# Nanobody variants against the sporulation protein SirA

The target is SirA, the sporulation inhibitor of replication protein from Virgibacillus. The site considered here consists mainly of β-strands, with a few loop residues, and mixes nonpolar, polar and basic side chains.

Target sequence: MDAYSIYWIKEEVAAHYFHKSNLLYHFFKDYRNDLSNDILKKQFNYITRSFPESRLISHIKNYYNNAFMLQFNGSQLIIHQKKTYISLHMDEKQLKFRCNSLQDAEEILFPMLRSFHSNLFITGRNVNNFGWISPIITSNHGNQSEQVLYSFL

Starting nanobody (VHH) sequence: QLQLVESGGGLVQAGGSMRLSCAASGTFIPIVMGWHRQAPGKQRELVARILGDNTYYDDSVKGRFTISRDNTKNTVYLQMNSLKVEDTAVYYCAAIARRSGGDFDDYRDYWGQGTQVTVSS

Predicted starting complex, target first:
Amino acid sequence: MDAYSIYWIKEEVAAHYFHKSNLLYHFFKDYRNDLSNDILKKQFNYITRSFPESRLISHIKNYYNNAFMLQFNGSQLIIHQKKTYISLHMDEKQLKFRCNSLQDAEEILFPMLRSFHSNLFITGRNVNNFGWISPIITSNHGNQSEQVLYSFL
Amino acid sequence: QLQLVESGGGLVQAGGSMRLSCAASGTFIPIVMGWHRQAPGKQRELVARILGDNTYYDDSVKGRFTISRDNTKNTVYLQMNSLKVEDTAVYYCAAIARRSGGDFDDYRDYWGQGTQVTVSS
């Protein structure tokens, strides 16, 4: 199974780095590989927002209908639909999940996350995939304009 | 090291019953445990899965097979009733688990060696 991290990127950082997703990926990879580095830790805390666990759990419970089975065990959530499941682990500064394919995640996890918030960035933990889960909205012309950019794996 | 050992396979007449057991050796924390089967000339397919209190069954075995887990042991069972000739296969126990004291990145896929189930007409 493939394993992924999801980071919630601060709006100003996401707007600046949306076209530079490879730089964000390499930063998170470096951060994970050197947890004793105080410079990387400060940069990580500057770049990321904290997930509000209680709000996220409420959002999840409201999002999924009775075609899904939800199982909570502390900070772990299992989302079932027929034979497919996604295991999601909620930490303060990231979500982690396992899936057999990103197609499964796109069908049962990512739509819920897109409706929770923008600026969610996915990185592979045991694979080299990365990208933005949702489009970034930027204000480029004095009017709010949507600039839809996706990084595909 | 985690090892999965299947037992309980063998020969049974159509309409009969059989119970498979899968014992896990070692200390581990499972997410998912289940059974797959591979018939001659076919791909391995999921038969049944248990994940916490939730179970899943392939449509071909619903109402006939029951997966269960002993909460005090790392053992999973497959009760197979109303067996058909098309249930003939090698049955594999499978788990996604991590060692005790590990974290999210320590989860691995584990497979047993398989046990033969033969249903005669």
């Amino acid at each position: 199974m493939d394993a992924y991290s999801i980071y919630w990127i601060k709006e100003e950082v996401a707007a600046h780095y949306f076209h530079k997703s490879n730089l964000l990926y390499h930063f998170f990879k470096d951060y994970r590989n050197d947890l004793s580095n105080d410079i990387l830790k400060k940069q990580f805390n500057y770049i990321t927002r904290s997930f509000p666990e209680s709000r996220l759990i409420s959002h999840i419970k409201n999002y999924y209908n009775n075609a899904f089975m939800l199982q909570f065990n502390g900070s772990q959530l299992i989302i079932h639909q027929k034979k497919t499941y996604i295991s999601l682990h909620m930490d303060e500064k990231q979500l982690k999940f396992r899936c057999n394919s990103l197609q499964d995640a796109e069908e049962i996890l990512f739509p819920m996350l897109r409706s929770f918030h923008s600026n969610l960035f996915i990185t592979g933990r045991n694979v080299n995939n990365f990208g933005w889960i949702s489009p970034i909205i930027t204000s480029n012309h004095g009017n709010q304009s949507e600039q839809v950019l996706y990084s595909f794996l | 090291q985690l090892q999965l050992v299947e037992s309980g396979g063998g020969l049974v007449q159509a309409g009969g019953s059989m119970r498979l057991s899968c014992a896990a050796s070692g200390t581990f924390i499972p997410i998912v445990m289940g059974w797959h089967r591979q018939a001659p000339g076919k791909q391995r397919e999921l038969v049944a899965r248990i994940l916490g209190d939730n179970t899943y069954y392939d449509d071909s075995v619903k109402g006939r097979f029951t997966i269960s887990r002993d909460n005090t042991k790392n053992t999973v069972y497959l009760q197979m009733n109303s067996l058909k000739v098309e249930d003939t296969a090698v049955y594999y126990c499978a788990a996604i688990a991590r060692r005790s004291g590990g974290d999210f990145d320590d989860y691995r896929d584990y497979w047993g060696q398989g046990t033969q189930v033969t249903v005669s007409s």

Residues are numbered sequentially along each chain, and the nanobody's three binding loops are called CDR1, CDR2 and CDR3. All structures and binding changes come from computational prediction, not measurement. Each mutant is built on and compared with the current lead, initially the starting nanobody, which cannot be placed reliably on SirA.

## Leu51→Ser

Leu51→Ser, in CDR2, is predicted to strengthen binding greatly. The nanobody now adopts a defined pose, with Ser51 hydrogen-bonded to SirA Gln71. A small hydroxyl-bearing side chain probably suits this polar neighbour better than bulky leucine does. The mutant becomes the current lead.

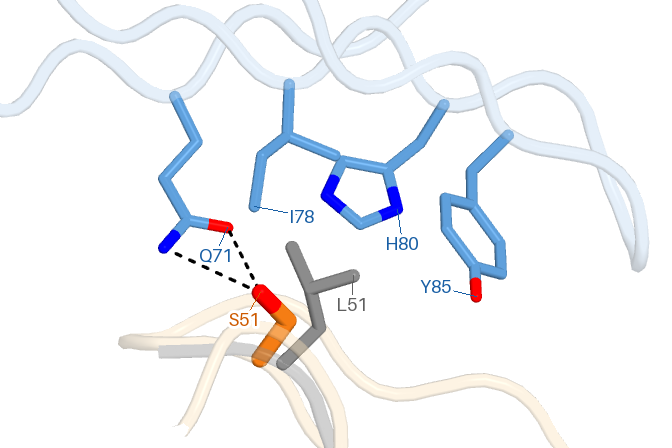
Leu51→Ser, with the old side chain in gray, the new one in orange, and SirA Gln71, Ile78, His80 and Tyr85 in blue. Dashes in these pictures mark polar contacts in a single prediction; a bond that most other predictions lack is treated as absent in the text.

## Phe104→Arg

The mutant carrying Phe104→Arg, in CDR3, falls far below the current lead in predicted binding. Phe104 rests against SirA Ala3, His89, Lys96, Phe97, Arg98 and Arg125, whereas the mutant has no reliable pose. Arginine probably forfeits the ring's packing while bringing positive charge into an already basic patch.

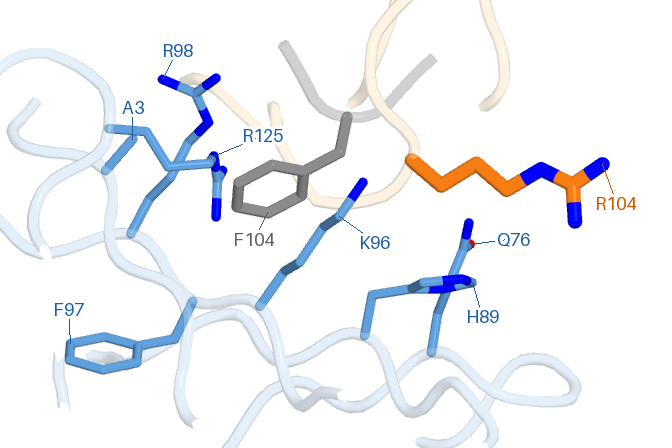
Phe104→Arg among SirA Ala3, His89, Lys96, Phe97, Arg98 and Arg125.

## Arg49→Pro, Phe104→Thr and Tyr107→Leu

Given Arg49→Pro, Phe104→Thr and Tyr107→Leu, modelled binding drops sharply. In the current lead, Arg49 of CDR2 hydrogen-bonds to the backbone of SirA Lys82 and Lys83 and lies against Lys83 and Tyr85, while Tyr107 of CDR3 joins Phe104 in contacting SirA Arg98. The mutant lacks a dependable pose, plausibly from losing a hydrogen-bond donor and two rings, but the edits cannot be separated.

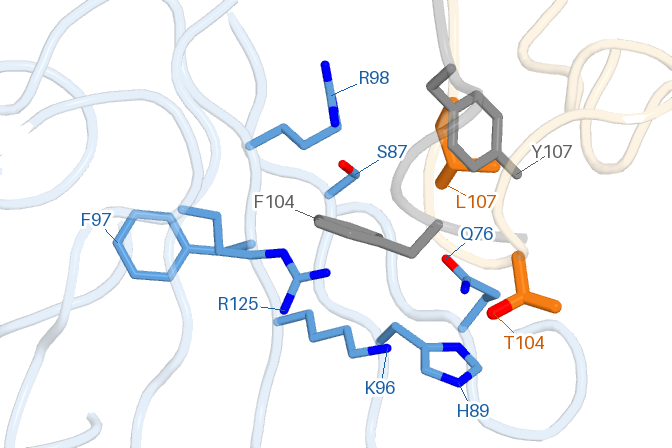
Phe104→Thr and Tyr107→Leu near SirA His89, Lys96, Phe97, Arg98 and Arg125.

## Tyr56→Glu

For Tyr56→Glu, in CDR2, the predicted outcome is a large loss of affinity. Tyr56 lies against SirA Lys82 and Lys83, and with glutamate the pose becomes uncertain. Although an acid might seem a natural partner for lysines, their long hydrocarbon stems may be better served by a broad ring.

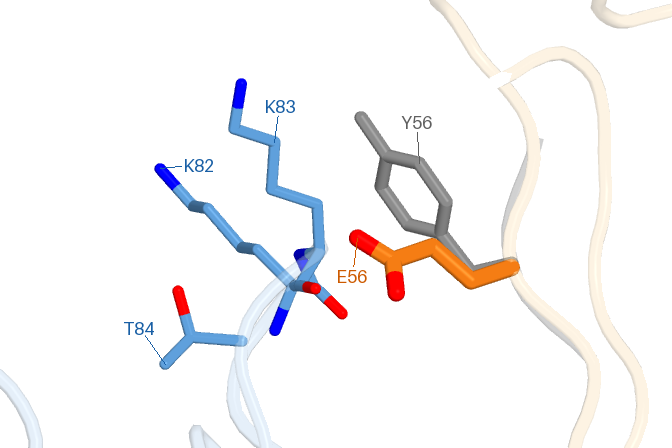
Tyr56→Glu, overlaid on the earlier design's pose, beside SirA Lys82, Lys83 and Thr84.

## Ile31→His, Val32→Ile and Asn54→His

Computationally, the mutant carrying Ile31→His, Val32→Ile and Asn54→His binds more favorably than the current lead. In CDR1, His31 preserves packing with SirA Ile78 and Ser87 and adds a hydrogen bond to Ser87. Ile32, one carbon larger than valine, reaches SirA Ile78 as well as Tyr85.

In CDR2, His54 still meets SirA Met69 and His80 but lacks asparagine's hydrogen bond to His80, and the backbone of binder Ser51 gains a hydrogen bond to SirA Gln71. This comparison credits no single edit, and all three are carried forward.

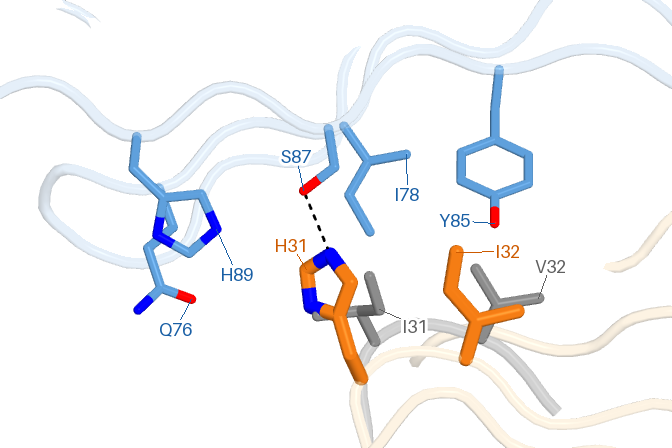
Ile31→His and Val32→Ile beside SirA Ile78, Tyr85 and Ser87.

## Phe104→Arg with His31, Ile32 and His54 in place

In this background, Phe104→Arg is again predicted to weaken binding severely. Phe104 occupies the same basic patch, with a backbone hydrogen bond to SirA Arg98, and arginine leaves no credible pose. The changes in CDR1 and CDR2 apparently cannot compensate.

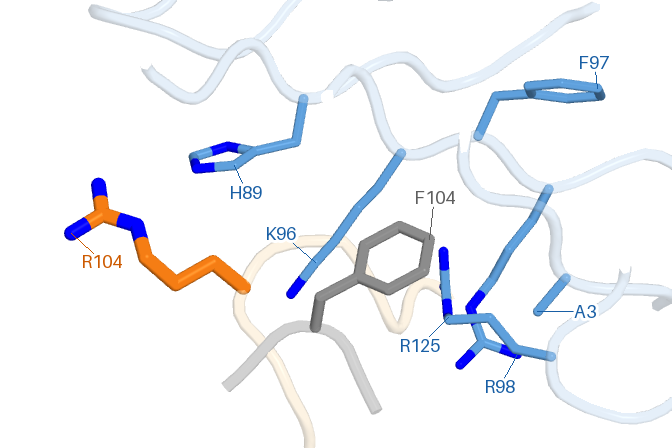
Phe104→Arg surrounded by SirA Ala3, His89, Lys96, Phe97, Arg98 and Arg125.

## Ile96→Phe

The mutant carrying Ile96→Phe, in CDR3, underperforms the current lead in predicted binding. Isoleucine contacts SirA Met1 and Tyr85, whereas phenylalanine keeps Met1 but exchanges Tyr85 for Arg98. Binder His31 also loses its hydrogen bond to SirA Ser87, suggesting that the larger ring shifts the interface beyond its immediate neighbours.

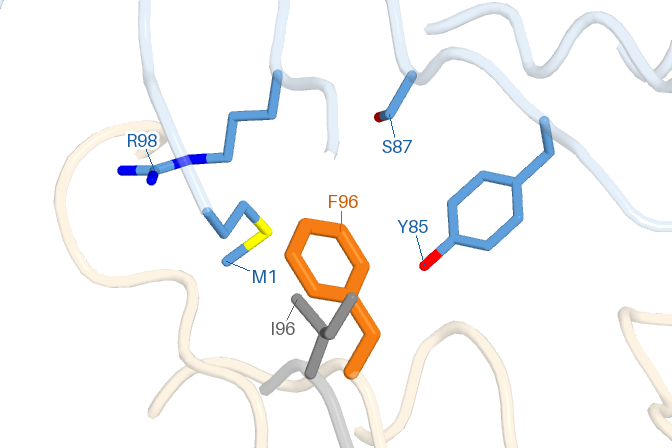
Ile96→Phe near SirA Met1, Tyr85, Ser87 and Arg98.

## His31→Ile

With the reversion His31→Ile, modelled binding stays about level. Isoleucine only grazes SirA Ile78 and Ser87 and cannot form histidine's hydrogen bond to Ser87. The backbone bond from binder Ser51 to SirA Gln71 also disappears, so neither bond seems essential. The current lead keeps His31.

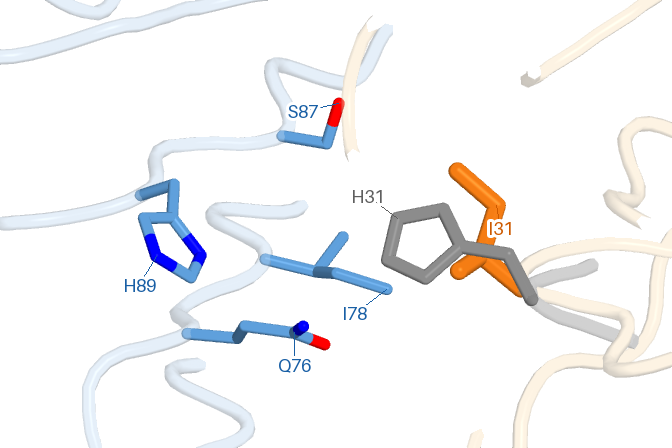
His31→Ile beside SirA Gln76, Ile78, Ser87 and His89.

## Ser51→Ile

For Ser51→Ile, the prediction is a loss of affinity. Isoleucine retains the backbone hydrogen bond to SirA Gln71 and adds packing with His80 and Tyr85, but gives up serine's side-chain bond. Elsewhere, binder Asp105 gains packing with SirA Arg125, binder His31 loses its Ile78 contact and Ser87 hydrogen bond, and binder Asp109 loses its bond to the backbone of SirA Met1. Added nonpolar contact apparently fails to repay the lost hydroxyl and the rearrangement.

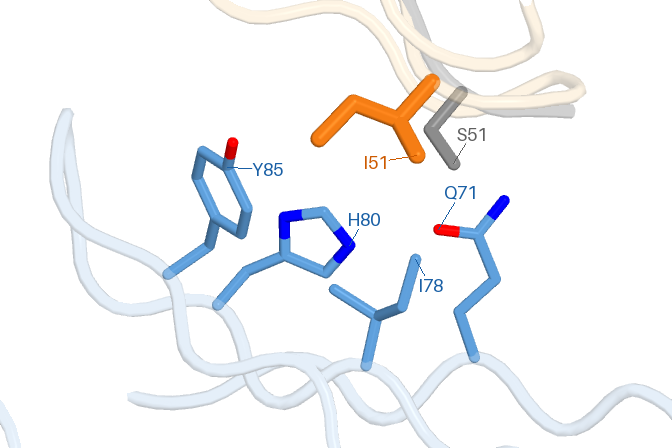
Ser51→Ile among SirA Gln71, Ile78, His80 and Tyr85.

## Tyr56→Gln, Ile96→Leu and Tyr107→Trp

Computationally, the mutant carrying Tyr56→Gln, Ile96→Leu and Tyr107→Trp binds far less favorably than the current lead. Beforehand, Tyr56 meets SirA Lys82 and Lys83, Ile96 meets SirA Met1 and Tyr85, and Tyr107 meets SirA Arg98. Afterwards no pose is trustworthy. Losing the ring at position 56 may contribute, as Tyr56→Glu suggests, but the two more conservative edits could also be responsible.

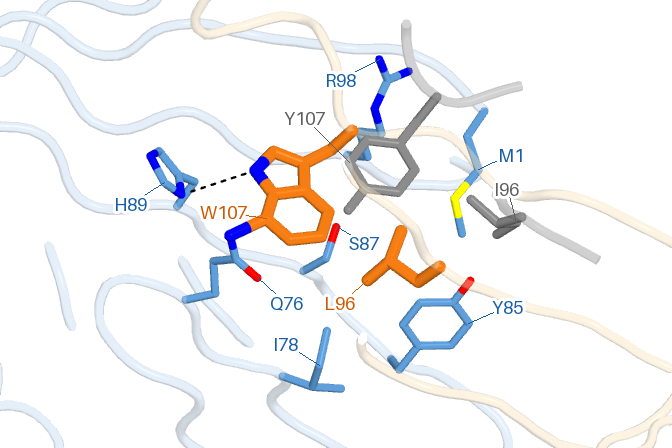
Tyr107→Trp and Ile96→Leu near SirA Met1, Tyr85, His89 and Arg98.

## His54→Asn

The reversion His54→Asn is predicted to weaken binding greatly. His54 sits against SirA Met69 and His80, and the mutant cannot be placed reliably. Yet asparagine supported a defined pose in an earlier lead, where it hydrogen-bonded to His80. The preference may therefore depend on the accompanying CDR1 edits, in a way the contacts do not explain.

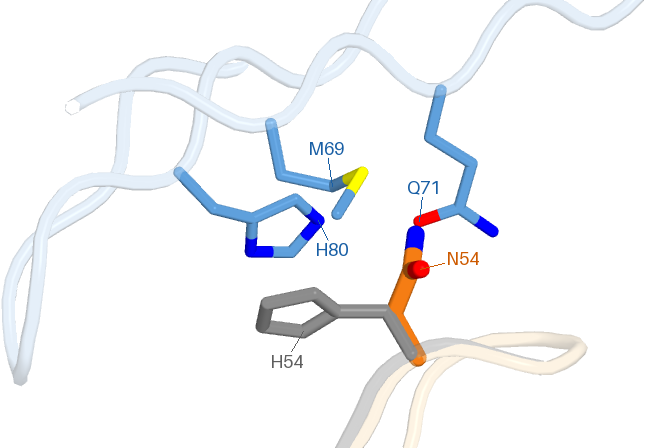
His54→Asn, overlaid on the earlier design's pose, with SirA Met69, Gln71 and His80.

## His54→Asn, Ile96→Phe and Phe104→Arg

The mutant combining His54→Asn, Ile96→Phe and Phe104→Arg trails the current lead by a wide margin in predicted binding. The replaced residues contact SirA at Met69 and His80, at Met1 and Tyr85, and around Arg98, respectively, and no clear pose remains. Each edit is unfavorable alone, and combining them brings no rescue.

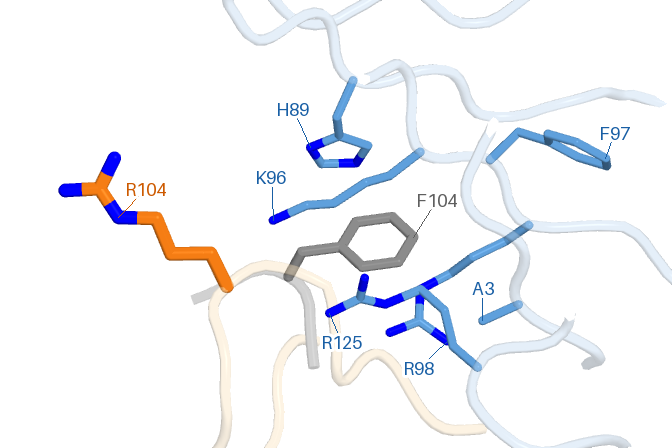
Phe104→Arg, overlaid on the earlier design's pose, among SirA His89, Lys96, Phe97, Arg98 and Arg125.

## Tyr107→Gly

Given Tyr107→Gly, modelled binding drops steeply. A pose survives, but where tyrosine lies against SirA Arg98, glycine only brushes Arg98 and Met1. Binder Phe104 loses SirA Ala3 and Arg125 while gaining Ser87, and binder His31 loses its hydrogen bond to Ser87. The tyrosine probably both covers the arginine and helps position CDR3, which flexible glycine cannot do.

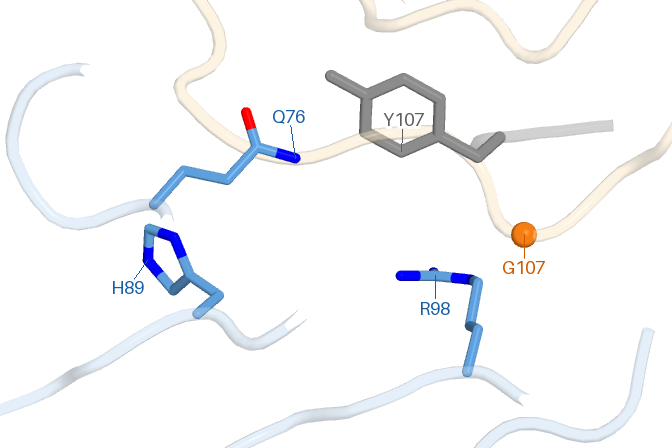
Tyr107→Gly beside SirA Gln76, His89 and Arg98.

## Ser51→His

For Ser51→His, a large loss of affinity is expected. Serine bonds to SirA Gln71 through both backbone and side chain, whereas the mutant has no settled pose. Histidine can also form hydrogen bonds, so size is the likelier problem, consistent with the results for leucine and isoleucine here.

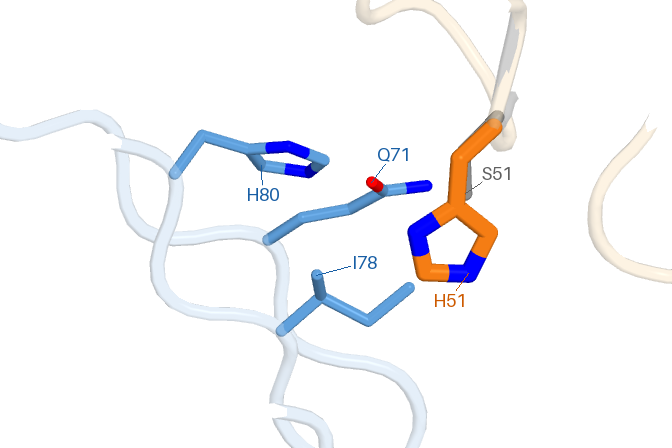
Ser51→His, overlaid on the earlier design's pose, near SirA Gln71, Ile78 and His80.

## His31→Ile, Ser51→Ile and Phe104→Arg

Computationally, the mutant carrying His31→Ile, Ser51→Ile and Phe104→Arg binds much less favorably than the current lead. It removes the side chains that hydrogen-bond to SirA Ser87 and Gln71, along with the ring in the basic patch, and its placement is uncertain. The single mutants suggest that Phe104→Arg would suffice for this loss, with Ser51→Ile possibly adding to it.

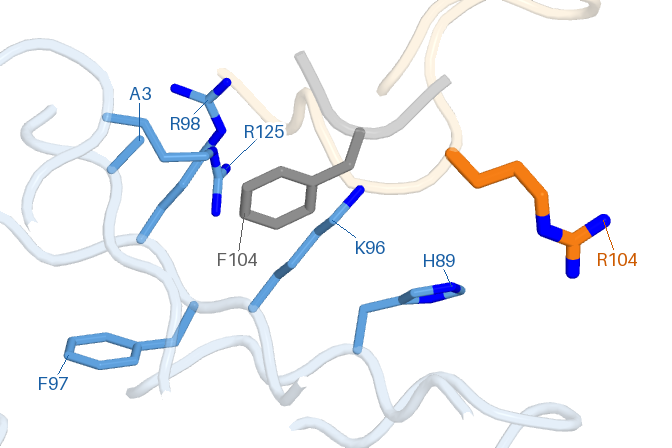
Phe104→Arg with SirA Ala3, His89, Lys96, Phe97, Arg98 and Arg125.

## Gly52→Arg, Asp105→Gln and Tyr107→Glu

Together, Gly52→Arg, Asp105→Gln and Tyr107→Glu are predicted to weaken binding drastically. In the current lead, Gly52 of CDR2 lightly contacts SirA Gln71, Asp105 of CDR3 forms a salt bridge with SirA Arg125, and Tyr107 covers SirA Arg98. The mutant yields no convincing pose. Crowding at position 52, the lost charge pair and the missing ring are all possible causes.

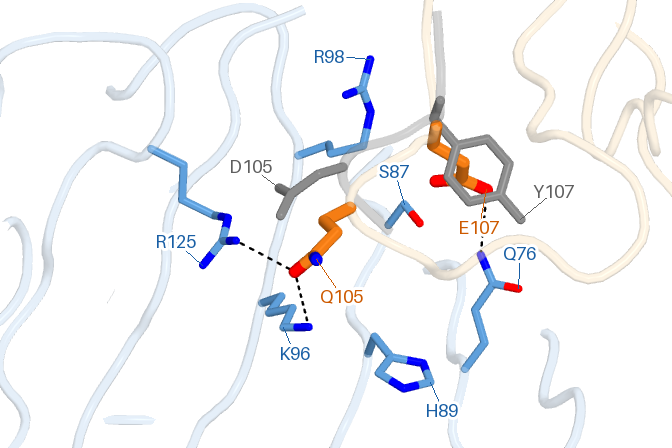
Tyr107→Glu and Asp105→Gln near SirA His89, Lys96, Arg98 and Arg125.

## His54→Asp

The mutant carrying His54→Asp greatly underperforms the current lead in predicted binding. Histidine's packing with SirA Met69 and His80 gives way to an unresolved pose. Because neutral asparagine also fares badly in this background, loss of the ring is a more economical explanation than the added charge.

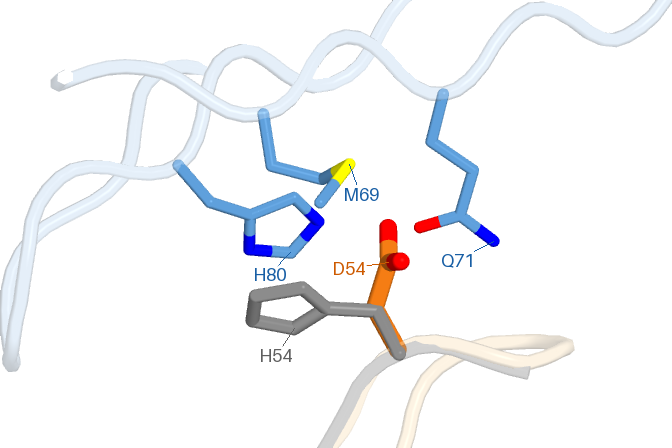
His54→Asp, overlaid on the earlier design's pose, beside SirA Met69, Gln71 and His80.

## Ile96→Val

Given Ile96→Val, modelled binding rises. Isoleucine rests against SirA Met1 and Tyr85, while valine only skims these residues and Arg98, so direct contacts do not explain the gain. A smaller side chain may let the surrounding loops settle more comfortably, which would also fit the loss with phenylalanine. The edit is kept.

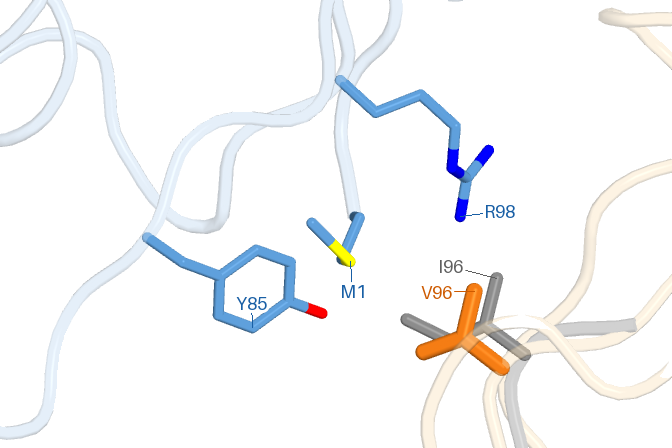
Ile96→Val near SirA Met1, Tyr85 and Arg98.

## What the predictions favor against SirA

The best design overall carries Ile31→His, Val32→Ile, Leu51→Ser, Asn54→His and Ile96→Val. Its predicted binding is far better than that of the starting nanobody, although its interface is modelled with only moderate confidence.

Final sequence: QLQLVESGGGLVQAGGSMRLSCAASGTFIPHIMGWHRQAPGKQRELVARISGDHTYYDDSVKGRFTISRDNTKNTVYLQMNSLKVEDTAVYYCAAVARRSGGDFDDYRDYWGQGTQVTVSS

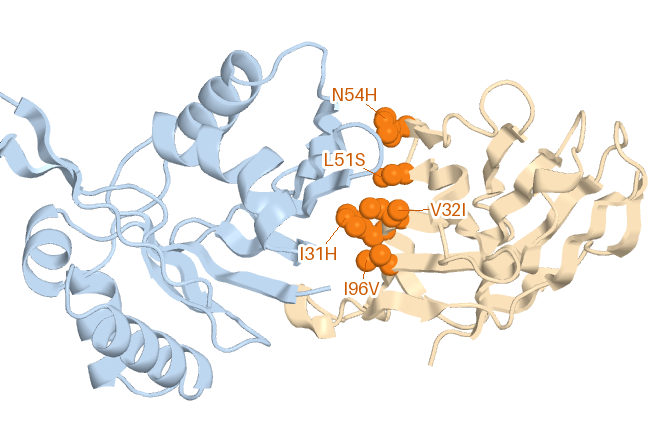
The final complex, with SirA in pale blue, the nanobody in pale orange, and side chains that differ from the start as orange spheres.

The predictions favor aromatic side chains against SirA's basic surfaces: binder Phe104 in the patch around SirA Lys96, Arg98 and Arg125, Tyr107 on SirA Arg98, and Tyr56 along SirA Lys82 and Lys83. They also favor a small hydrogen-bonding serine at binder position 51, facing SirA Gln71, and a compact valine at position 96. Histidine is preferred at position 54, where it meets SirA Met69 and, in the final design, hydrogen-bonds to His80.

Binder position 31 accepts either histidine or isoleucine. Other contacts are present but not tested individually: Ile32 against SirA Ile78 and Tyr85, framework Leu46 against SirA Lys83, Arg49 bonded to that lysine's backbone, and salt bridges from Asp105 and Asp109 to SirA Arg125 and Arg98, respectively.

The predictions disfavor bulk at binder positions 51 and 96, arginine at 104, and removal of the rings at 54, 56 and 107. Even beside the target's lysines, a complementary charge is no predicted substitute for aromatic packing.